User: The target is a DUF4435 domain-containing protein from Bacillales.

Target sequence: MEKNLSRDDKLRSKRTRGAVGFHKFALNYKPKQKKPYCFVEGEDNKYYLPRLIMICKTEPEFIRCNGKKGVMEAFQKIQKYNEYEEDSLLFFVDSDFDAPINNENIYETPCYSIENLYTSPRVFERILKSEFSLDETDTDFTNAMSFFNDKQNEFHDVIALLNAWIFSYKKYIDRTGEIIKLRLNELSFKEHLVAFSLEGITCKYNLEDIEKMLNIPNKVSNAEIMSNYQVINSNPNRGEIFRGKFELEFFRILLNKVVEDSNKKGGRRIFLNKKKVSLPLDANILTVLSSYAETPECLFEYIEKQWKKHPTPSAPTTSTA

Starting binder: MKYRDPFSREQFEMVFLYIRAFELVKKGIITEEEYEELRKAFFDPDTTFKDFKKAFKKIMKKK

Modelled complex:
């Protein structure tokens, strides 16, 4: 069944092929208001918004651009106009496994994505101290930190092959220009990838399984994938470079298991002492855990650089051209 | 990677409560006048989280 687009939808469709973010920006632009305009890929505003409010001391305007390509297209379109030079424009993208953009006006996460900023041992430590009321003198603190580090390492060992597969296909797409949508969100973490228990982490996949689940033709040799595996799996900071959505889902499952163990009357596997803890993670984990998440120094520096606190009075042009 | 954590957990709780107020005014659950009262309080450097939370709860009791 075909439906004809309205006249307004047809005009928007022509502009949105490279201008969705710019169109949304233009509709919301108020030249007399001193506020930051923040271009984001999708839902990552949940991480950025509280930090922007606290740093800038004002409400930012968020513009969802439908992915990194959309953010970049808005950036490129805005660069064509001098009238926005005195505005505070911030462009946020996840690095992913993509080639660096290396543009000072665009913030690239120093890790795979913002989700990786939620899943470090430091974040887990903060949660133990705040939600479980533990400190370094408690045996339960030490036991919980050891459990976390051991399970995260086991998880990284299991998920490294999938990350190598993703990295390899991203490189293949980059070098060939072939249009392949990986549709990684269709993978069910619990059903397809990982079985998690307090005893250990079990791999549920191989490369053949991934290609079948995603319906992707075999385009990259196993030898190339395994070569990339050796490179990325040897990185000492796997939790920063591996796909953030996998890291976050693992972190959610682990936290739920830790909370469950702490609340047991007996038979606890992690904690010697019962801790009555409530930490609901089912919805909006990015908001619930935002106060614990890492704030990279480069993010703070980028926001301060792009935020123009005071309008500069119009200077007379130097009239010599 | 270098990290700077300039904000306390309490500051995050306060800003998230303020963000909720913005969502509520957009939904018409609180008035623009009520929202502006909360905005003024939030950006006042002397307002504690305890003060802000109390102001927010007072407005919500009227609903």
């Amino acid at each position: 069944m075909e439906k004809n687009l309205s006249r307004d939808d047809k005009l928007r469709s022509k502009r949105t092929r490279g201008a969705v973010g710019f169109h949304k920006f233009a509709l919301n632009y108020k030249p007399k208001q001193k506020k930051p305009y923040c271009f984001v890929e999708g839902e990552d505003n949940k991480y950025y918004l509280p930090r922007l409010i606290m740093i800038c001391k004002t409400e930012p305007e968020f513009i969802r651009c439908n992915g990194k390509k959309g953010v970049m297209e808005a950036f490129q379109k805005i660069q064509k106009y001098n009238e926005y030079e005195e505005d505070s424009l911030l462009f946020f993208v996840d690095s992913d496994f993509d080639a660096p953009i290396n543009n000072e006006n665009i913030y690239e996460t120093p890790c795979y994505s913002i989700e990786n900023l939620y899943t470090s041992p430091r974040v887990f430590e903060r949660i133990l101290k705040s939600e479980f009321s533990l400190d370094e003198t408690d045996t339960d603190f030490t036991n919980a930190m050891s459990f976390f580090n051991d399970k995260q390492n086991e998880f990284h060992d299991v998920i490294a092959l999938l990350n190598a597969w993703i990295f390899s296909y991203k490189k293949y797409i980059d070098r060939t220009g072939e249009i392949i949508k990986l549709r990684l969100n269709e993978l069910s973490f619990k059903e397809h990838l990982v079985a998690f228990s307090l005893e250990g982490i079990t791999c549920k996949y191989n490369l053949e399984d991934i290609e079948k689940m995603l319906n992707i033709p075999n385009k990259v040799s196993n030898a190339e994938i395994m070569s990339n595996y050796q490179v990325i799996n040897s990185n000492p900071n796997r939790g920063e470079i591996f796909r953030g959505k996998f890291e976050l889902e693992f972190f959610r499952i682990l936290l739920n298991k830790v909370v469950e163990d702490s609340n047991k009357k007996g038979g606890r596997r992690i904690f010697l002492n019962k801790k009555k803890v409530s930490l609901p993670l089912d919805a909006n984990i990015l908001t619930v855990l935002s106060s614990y998440a890492e704030t990279p120094e480069c993010l703070f520096e980028y926001i301060e650089k792009q935020w123009k606190k005071h309008p500069t009075p119009s200077a007379p042009t130097t009239s010599t051209a | 990677m270098k990290y700077r954590d300039p904000f306390s957990r309490e500051q995050f709780e306060m800003v998230f409560l303020y963000i909720r107020a913005f969502e509520l005014v957009k939904k018409g659950i609180i008035t623009e006048e009520e929202y502006e009262e909360l905005r003024k309080a939030f950006f006042d450097p002397d307002t504690t989280f305890k003060d802000f939370k109390k102001a927010f709860k007072k407005i919500m009791k009227k609903k």

Advisor: All structures here, and all verdicts on whether binding rises, falls or holds, are computed rather than measured.

User: Binder Lys2 makes a backbone hydrogen bond with target Glu297, and binder Phe12 rests on target Pro50, Arg51, Met54 and Ser291. Evaluate K2Q with F12L: better binder, worse binder, or equivalent?

Advisor: A far worse binder, by prediction. No reliable bound structure emerges, so contacts cannot explain it. Leucine may underfill the ring's site, but either swap could be responsible.

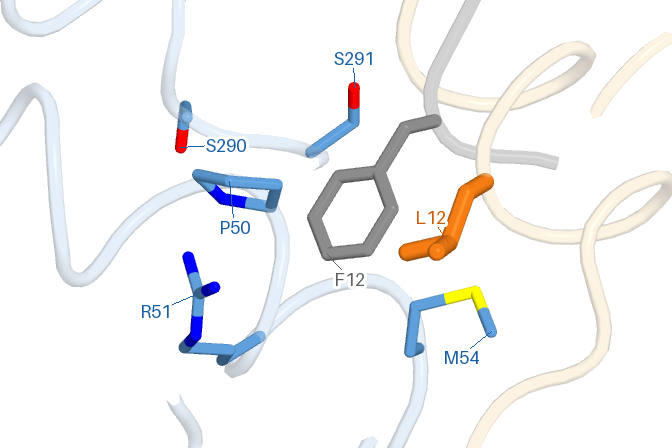
F12L by target Pro50, Arg51, Met54 and Ser291, with the old side chain gray, the new one orange and target residues blue. Throughout, dashed lines are the polar contacts of just the one model drawn; the text counts only contacts that most of the models share.

User: Binder Val15 touches target Pro50, Ile53 and Met54, and binder Tyr18 hydrogen-bonds to target Glu59. With V15Y and Y18F, would the complex be more or less stable?

Advisor: Much less stable in the model. Tyr15 reaches target Leu49 but leaves Met54, Phe18 loses the hydrogen bond, and the binder's Phe12 and Phe16 shed contacts. The bulky tyrosine may displace its neighbors.

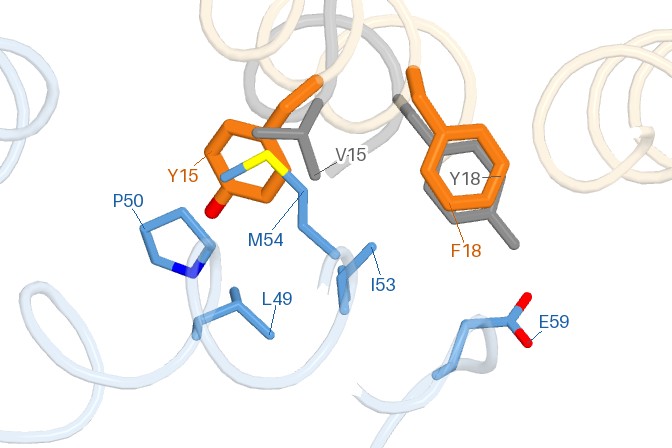
V15Y and Y18F near target Leu49, Pro50, Ile53, Met54 and Glu59.

User: Binder Phe7 lies against target Met54 and Ile55, and binder Tyr18 against target Glu59. If we swap in F7N and Y18R, does the binder hold on differently?

Advisor: Yes, it is predicted to lose hold badly. Its placement is too uncertain to read contacts, though polar asparagine seems ill suited to that greasy patch.

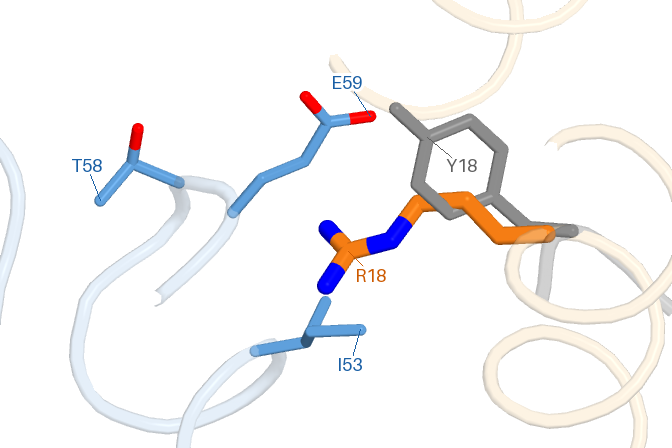
Y18R overlaid on the parent's pose, near target Ile53, Thr58 and Glu59.

User: Binder Tyr3 contacts target Arg122, Glu240, Glu294 and Pro296, while binder Phe12 sits by target Pro50 and Met54. Do Y3E and F12W leave affinity intact?

Advisor: No, predicted affinity actually increases, and this variant becomes the parent sequence. Glu3 forms salt bridges with target Arg122 and Arg126 and hydrogen-bonds to the Thr295 backbone, despite the like charge of nearby Glu294. Trp12 keeps the same partners with a broader ring. Charge pairing, fuller packing or both may help.

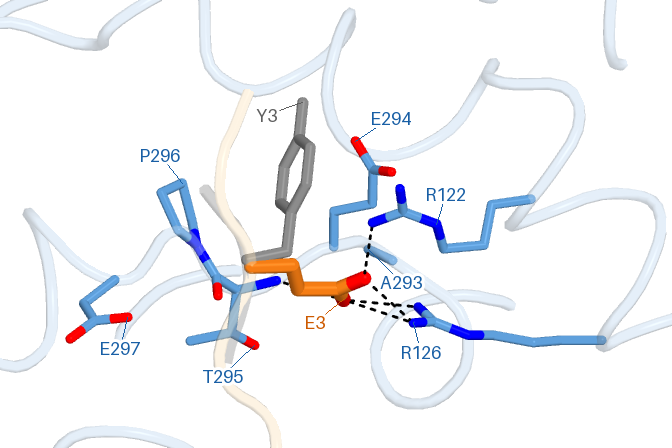
Y3E among target Arg122, Arg126, Glu294 and Thr295.

User: Binder Glu3 pairs with those arginines, and binder Ile19 touches target Leu49, Pro50 and Ile53. Does the E3Q, I19F variant hold on more tightly?

Advisor: Seemingly not; its modelled grip loosens. Gln3 only rests on target Thr295, while Phe19 finds no new partners. Lost salt bridges or the added bulk could be the cost.

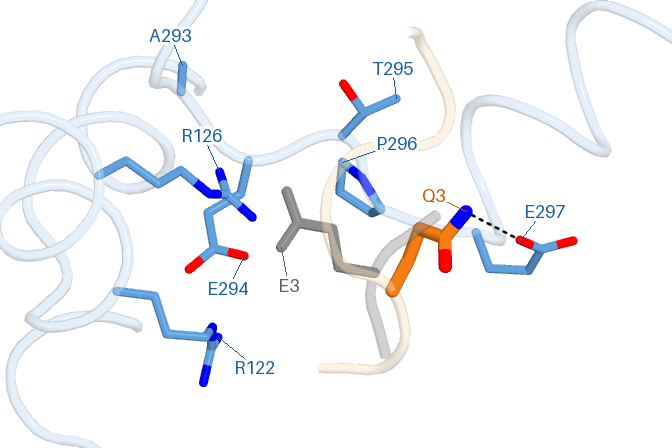
E3Q near target Arg122, Arg126 and Thr295.

User: Binder Phe43 covers target Ile53, Lys57, Thr58 and Glu59. How's binding affected by F43E plus E3K, at the arginine-paired glutamate?

Advisor: Very negatively, the prediction says. Lys3 turns to target Glu240 and Glu294, and Glu43 only grazes target Lys57 and Thr58. The new salt bridges apparently cannot offset losing the old pairing and the aromatic cover.

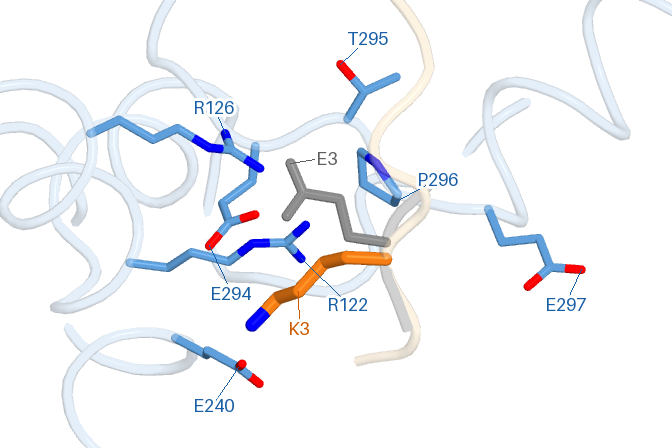
E3K near target Arg122, Arg126, Glu240 and Glu294.

User: In the parent sequence, binder Phe7 touches target Met54, Ile55 and Phe300. Evaluate F7L: better, worse, or equivalent?

Advisor: Far worse, as computed. Leu7 keeps only Met54, and the binder's Trp12, Val15 and Phe43 also lose contacts. Hydrophobicity alone seems insufficient: the ring's reach probably helps seat the wider interface.

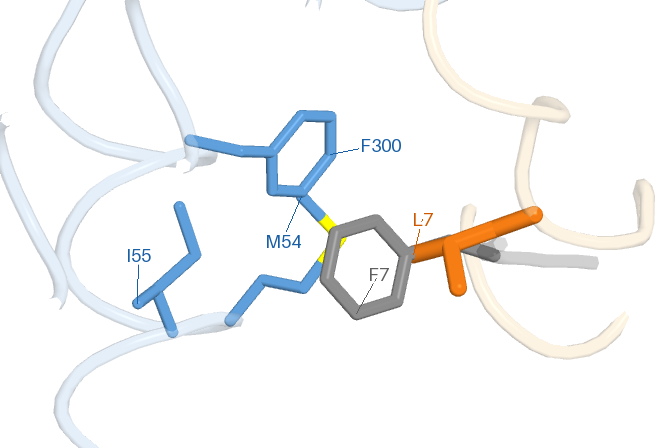
F7L beside target Met54, Ile55 and Phe300.

User: Binder Arg39 forms a salt bridge with target Glu59 and touches Pro316. With R39M, would the complex be more or less stable?

Advisor: Less stable, by prediction. Met39 makes no lasting contact, and binder Tyr18 stops packing against target Glu59. The positive charge likely secures this edge.

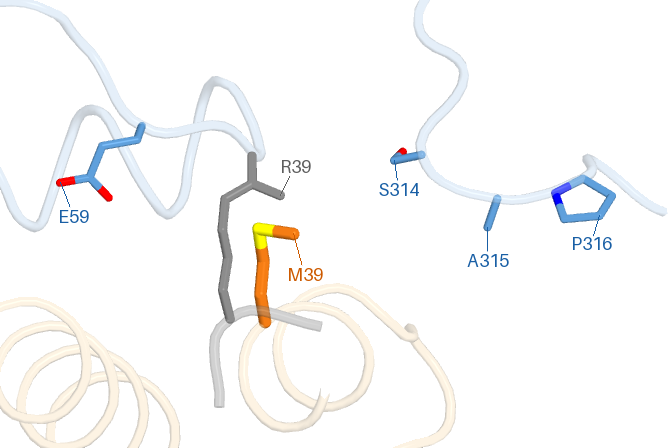
R39M near target Glu59 and Pro316.

User: Binder Glu36 just brushes target Thr317. If we swap in E36D, does the binder hold on differently?

Advisor: Not really; predicted binding is about the same, and the parent sequence stays. Asp36 has no persistent partner, suggesting that contact matters little.

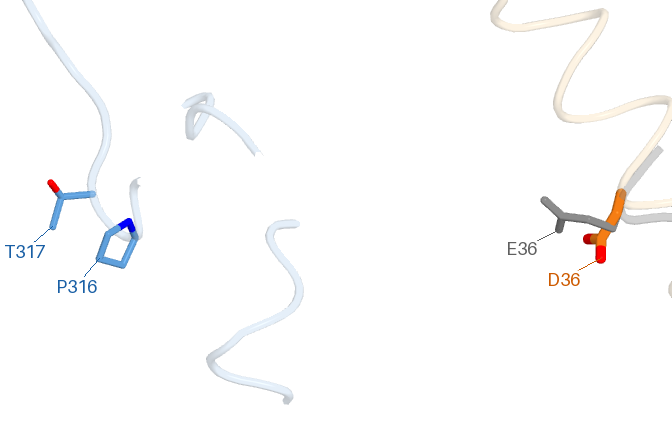
E36D near target Pro316 and Thr317.

User: Binder Trp12 lies on target Pro50, Arg51, Met54 and Ser291, and binder Glu36 skims target Thr317. Do W12F and E36V leave affinity intact?

Advisor: No, computed affinity drops. Phe12 keeps those partners and adds target Ser290, binder Arg9 trades the target's Ser291 backbone for Ser130 and Glu131, and Val36 makes no stable contact. This hints that tryptophan fits better, though E36V may contribute.

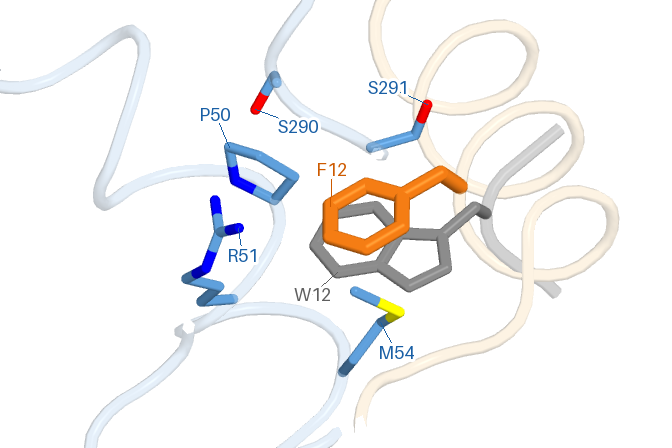
W12F by target Pro50, Arg51, Met54, Ser290 and Ser291.

User: Binder Glu3 pairs with target Arg122 and Arg126, and binder Phe7 spans target Met54, Ile55 and Phe300. Does the E3R, F7M variant hold on more tightly?

Advisor: Seemingly not; its predicted grip loosens sharply. Arg3 switches to target Glu240 and Glu294, as lysine does. Met7 keeps only target Met54, like leucine, so losing the ring might alone explain this.

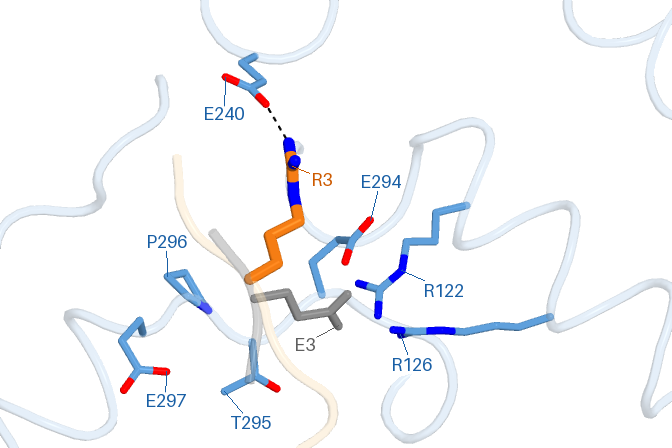
E3R near target Arg122, Arg126, Glu240 and Glu294.

User: Binder Glu36 grazes target Thr317, and binder Arg39 pairs with target Glu59. How's binding affected by E36F and R39L?

Advisor: Very negatively in the model. Neither newcomer settles against the target. The lost salt bridge probably contributes, but the contacts don't explain why this fares worse than R39M.

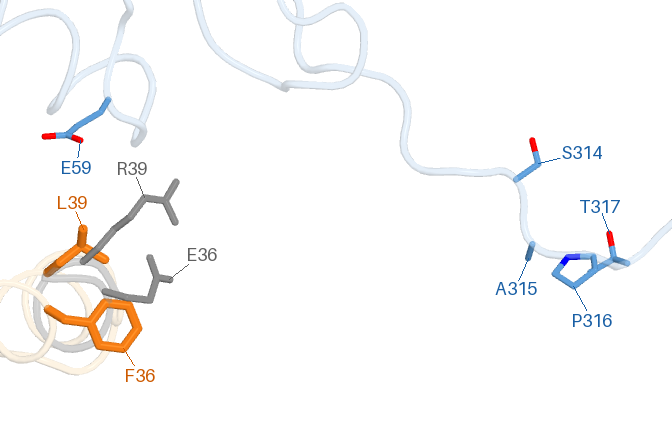
R39L and E36F near target Glu59, Pro316 and Thr317.

User: Binder Phe7 and Val15 both touch target Met54, with Val15 also on target Pro50 and Ile53. Evaluate F7K with V15I: better, worse, or equivalent?

Advisor: Predicted to be far worse, with no dependable binding arrangement. A charge replacing the ring on a hydrophobic patch is the likelier cause, so isoleucine's own effect remains unknown.

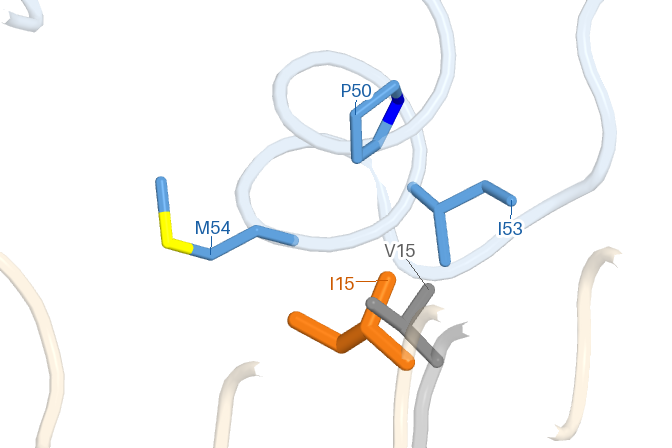
V15I beside target Pro50, Ile53 and Met54.

User: Binder Pro6, in the N-terminal loop, rests on target Phe300. With P6Y, would the complex be more or less stable?

Advisor: More stable, as modelled, making this the parent sequence. Tyr6 touches both Phe300 and Thr295 on the target. Its ring probably covers more surface, outweighing contacts that binder Glu3 and Arg4 give up.

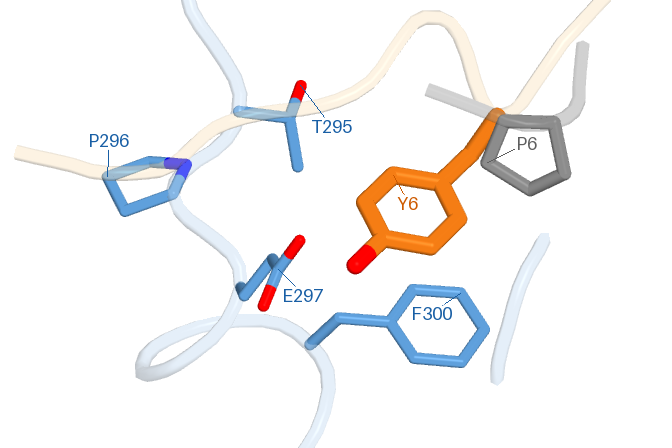
P6Y by target Thr295 and Phe300.

User: Binder Tyr18 touches target Ile53 and hydrogen-bonds to Glu59, while binder Phe22 has no regular partner. If we swap in Y18F and F22M, does the binder hold on differently?

Advisor: Yes, it is expected to hold on better, and both swaps enter the parent sequence. Phe18 keeps its packing without the hydrogen bond, flexible Met22 reaches target Glu59, and binder Arg39 gains a hydrogen bond to target Thr58. Neither swap earns sole credit, but the hydroxyl looks dispensable, pointing to V15Y in the earlier loss.

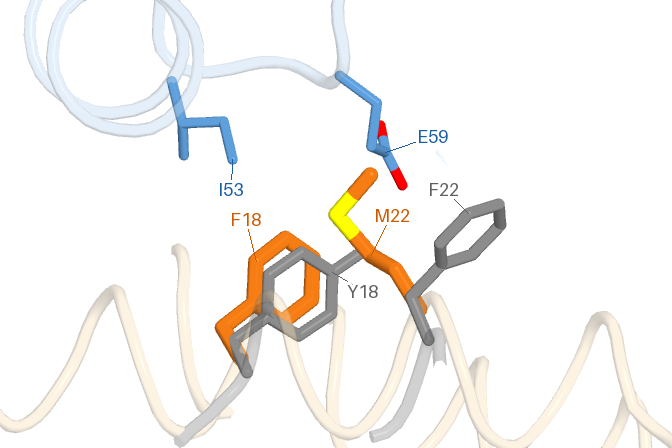
Y18F and F22M near target Ile53 and Glu59.

User: Binder Glu3 still pairs with target Arg122 and Arg126, and binder Gln11 lightly touches target Met54. Do E3S and Q11R leave affinity intact?

Advisor: Yes, predicted affinity is intact, and the parent sequence stays. Ser3 hydrogen-bonds to target Arg122 and Glu294, and Arg11 leans on target Met54. These contacts may compensate, so the salt bridges appear replaceable.

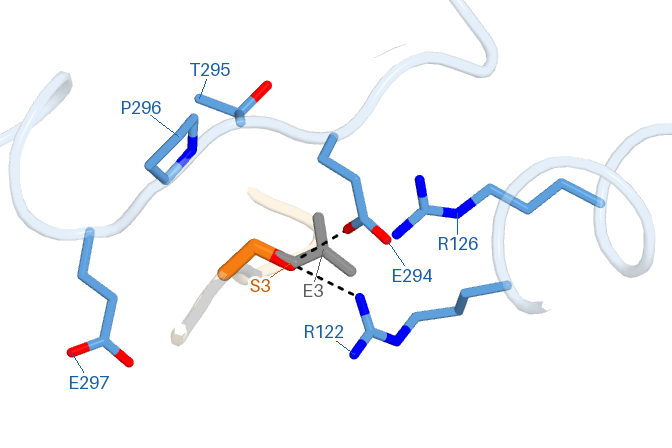
E3S near target Arg122, Arg126 and Glu294.

User: Which design comes out best, and what does this target want?

Advisor: The best carries Y3E, P6Y, F12W, Y18F and F22M, and is predicted to bind far better than the start.

Final binder: MKERDYFSREQWEMVFLFIRAMELVKKGIITEEEYEELRKAFFDPDTTFKDFKKAFKKIMKKK

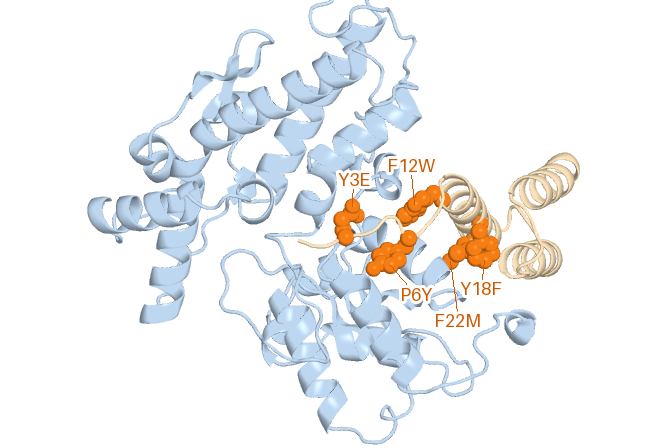
The final complex, with the target pale blue, the binder pale orange and side chains changed from the start as orange spheres.

The predictions favor hydrophobic cover over the target helix from Leu49 to Ile55. On the binder, that means phenylalanine at 7, probably tryptophan at 12, and compact Val15 and Ile19, supported by Phe16, Phe42 and Phe43.

The binder's N-terminal loop makes backbone hydrogen bonds with target Thr295 and Glu297. It does best with tyrosine at 6 against target Phe300, and glutamate, or perhaps serine, at 3 facing target Arg122. Around target Glu59, the predictions favor binder Arg39 together with Phe18 and Met22.

The clearest things to avoid are losing the ring at binder position 7 or the charge at 39. Positive charge at 3, bulky rings at 15 or 19, leucine at 12 and glutamate at 43 also look unfavorable, though each appears only alongside another swap.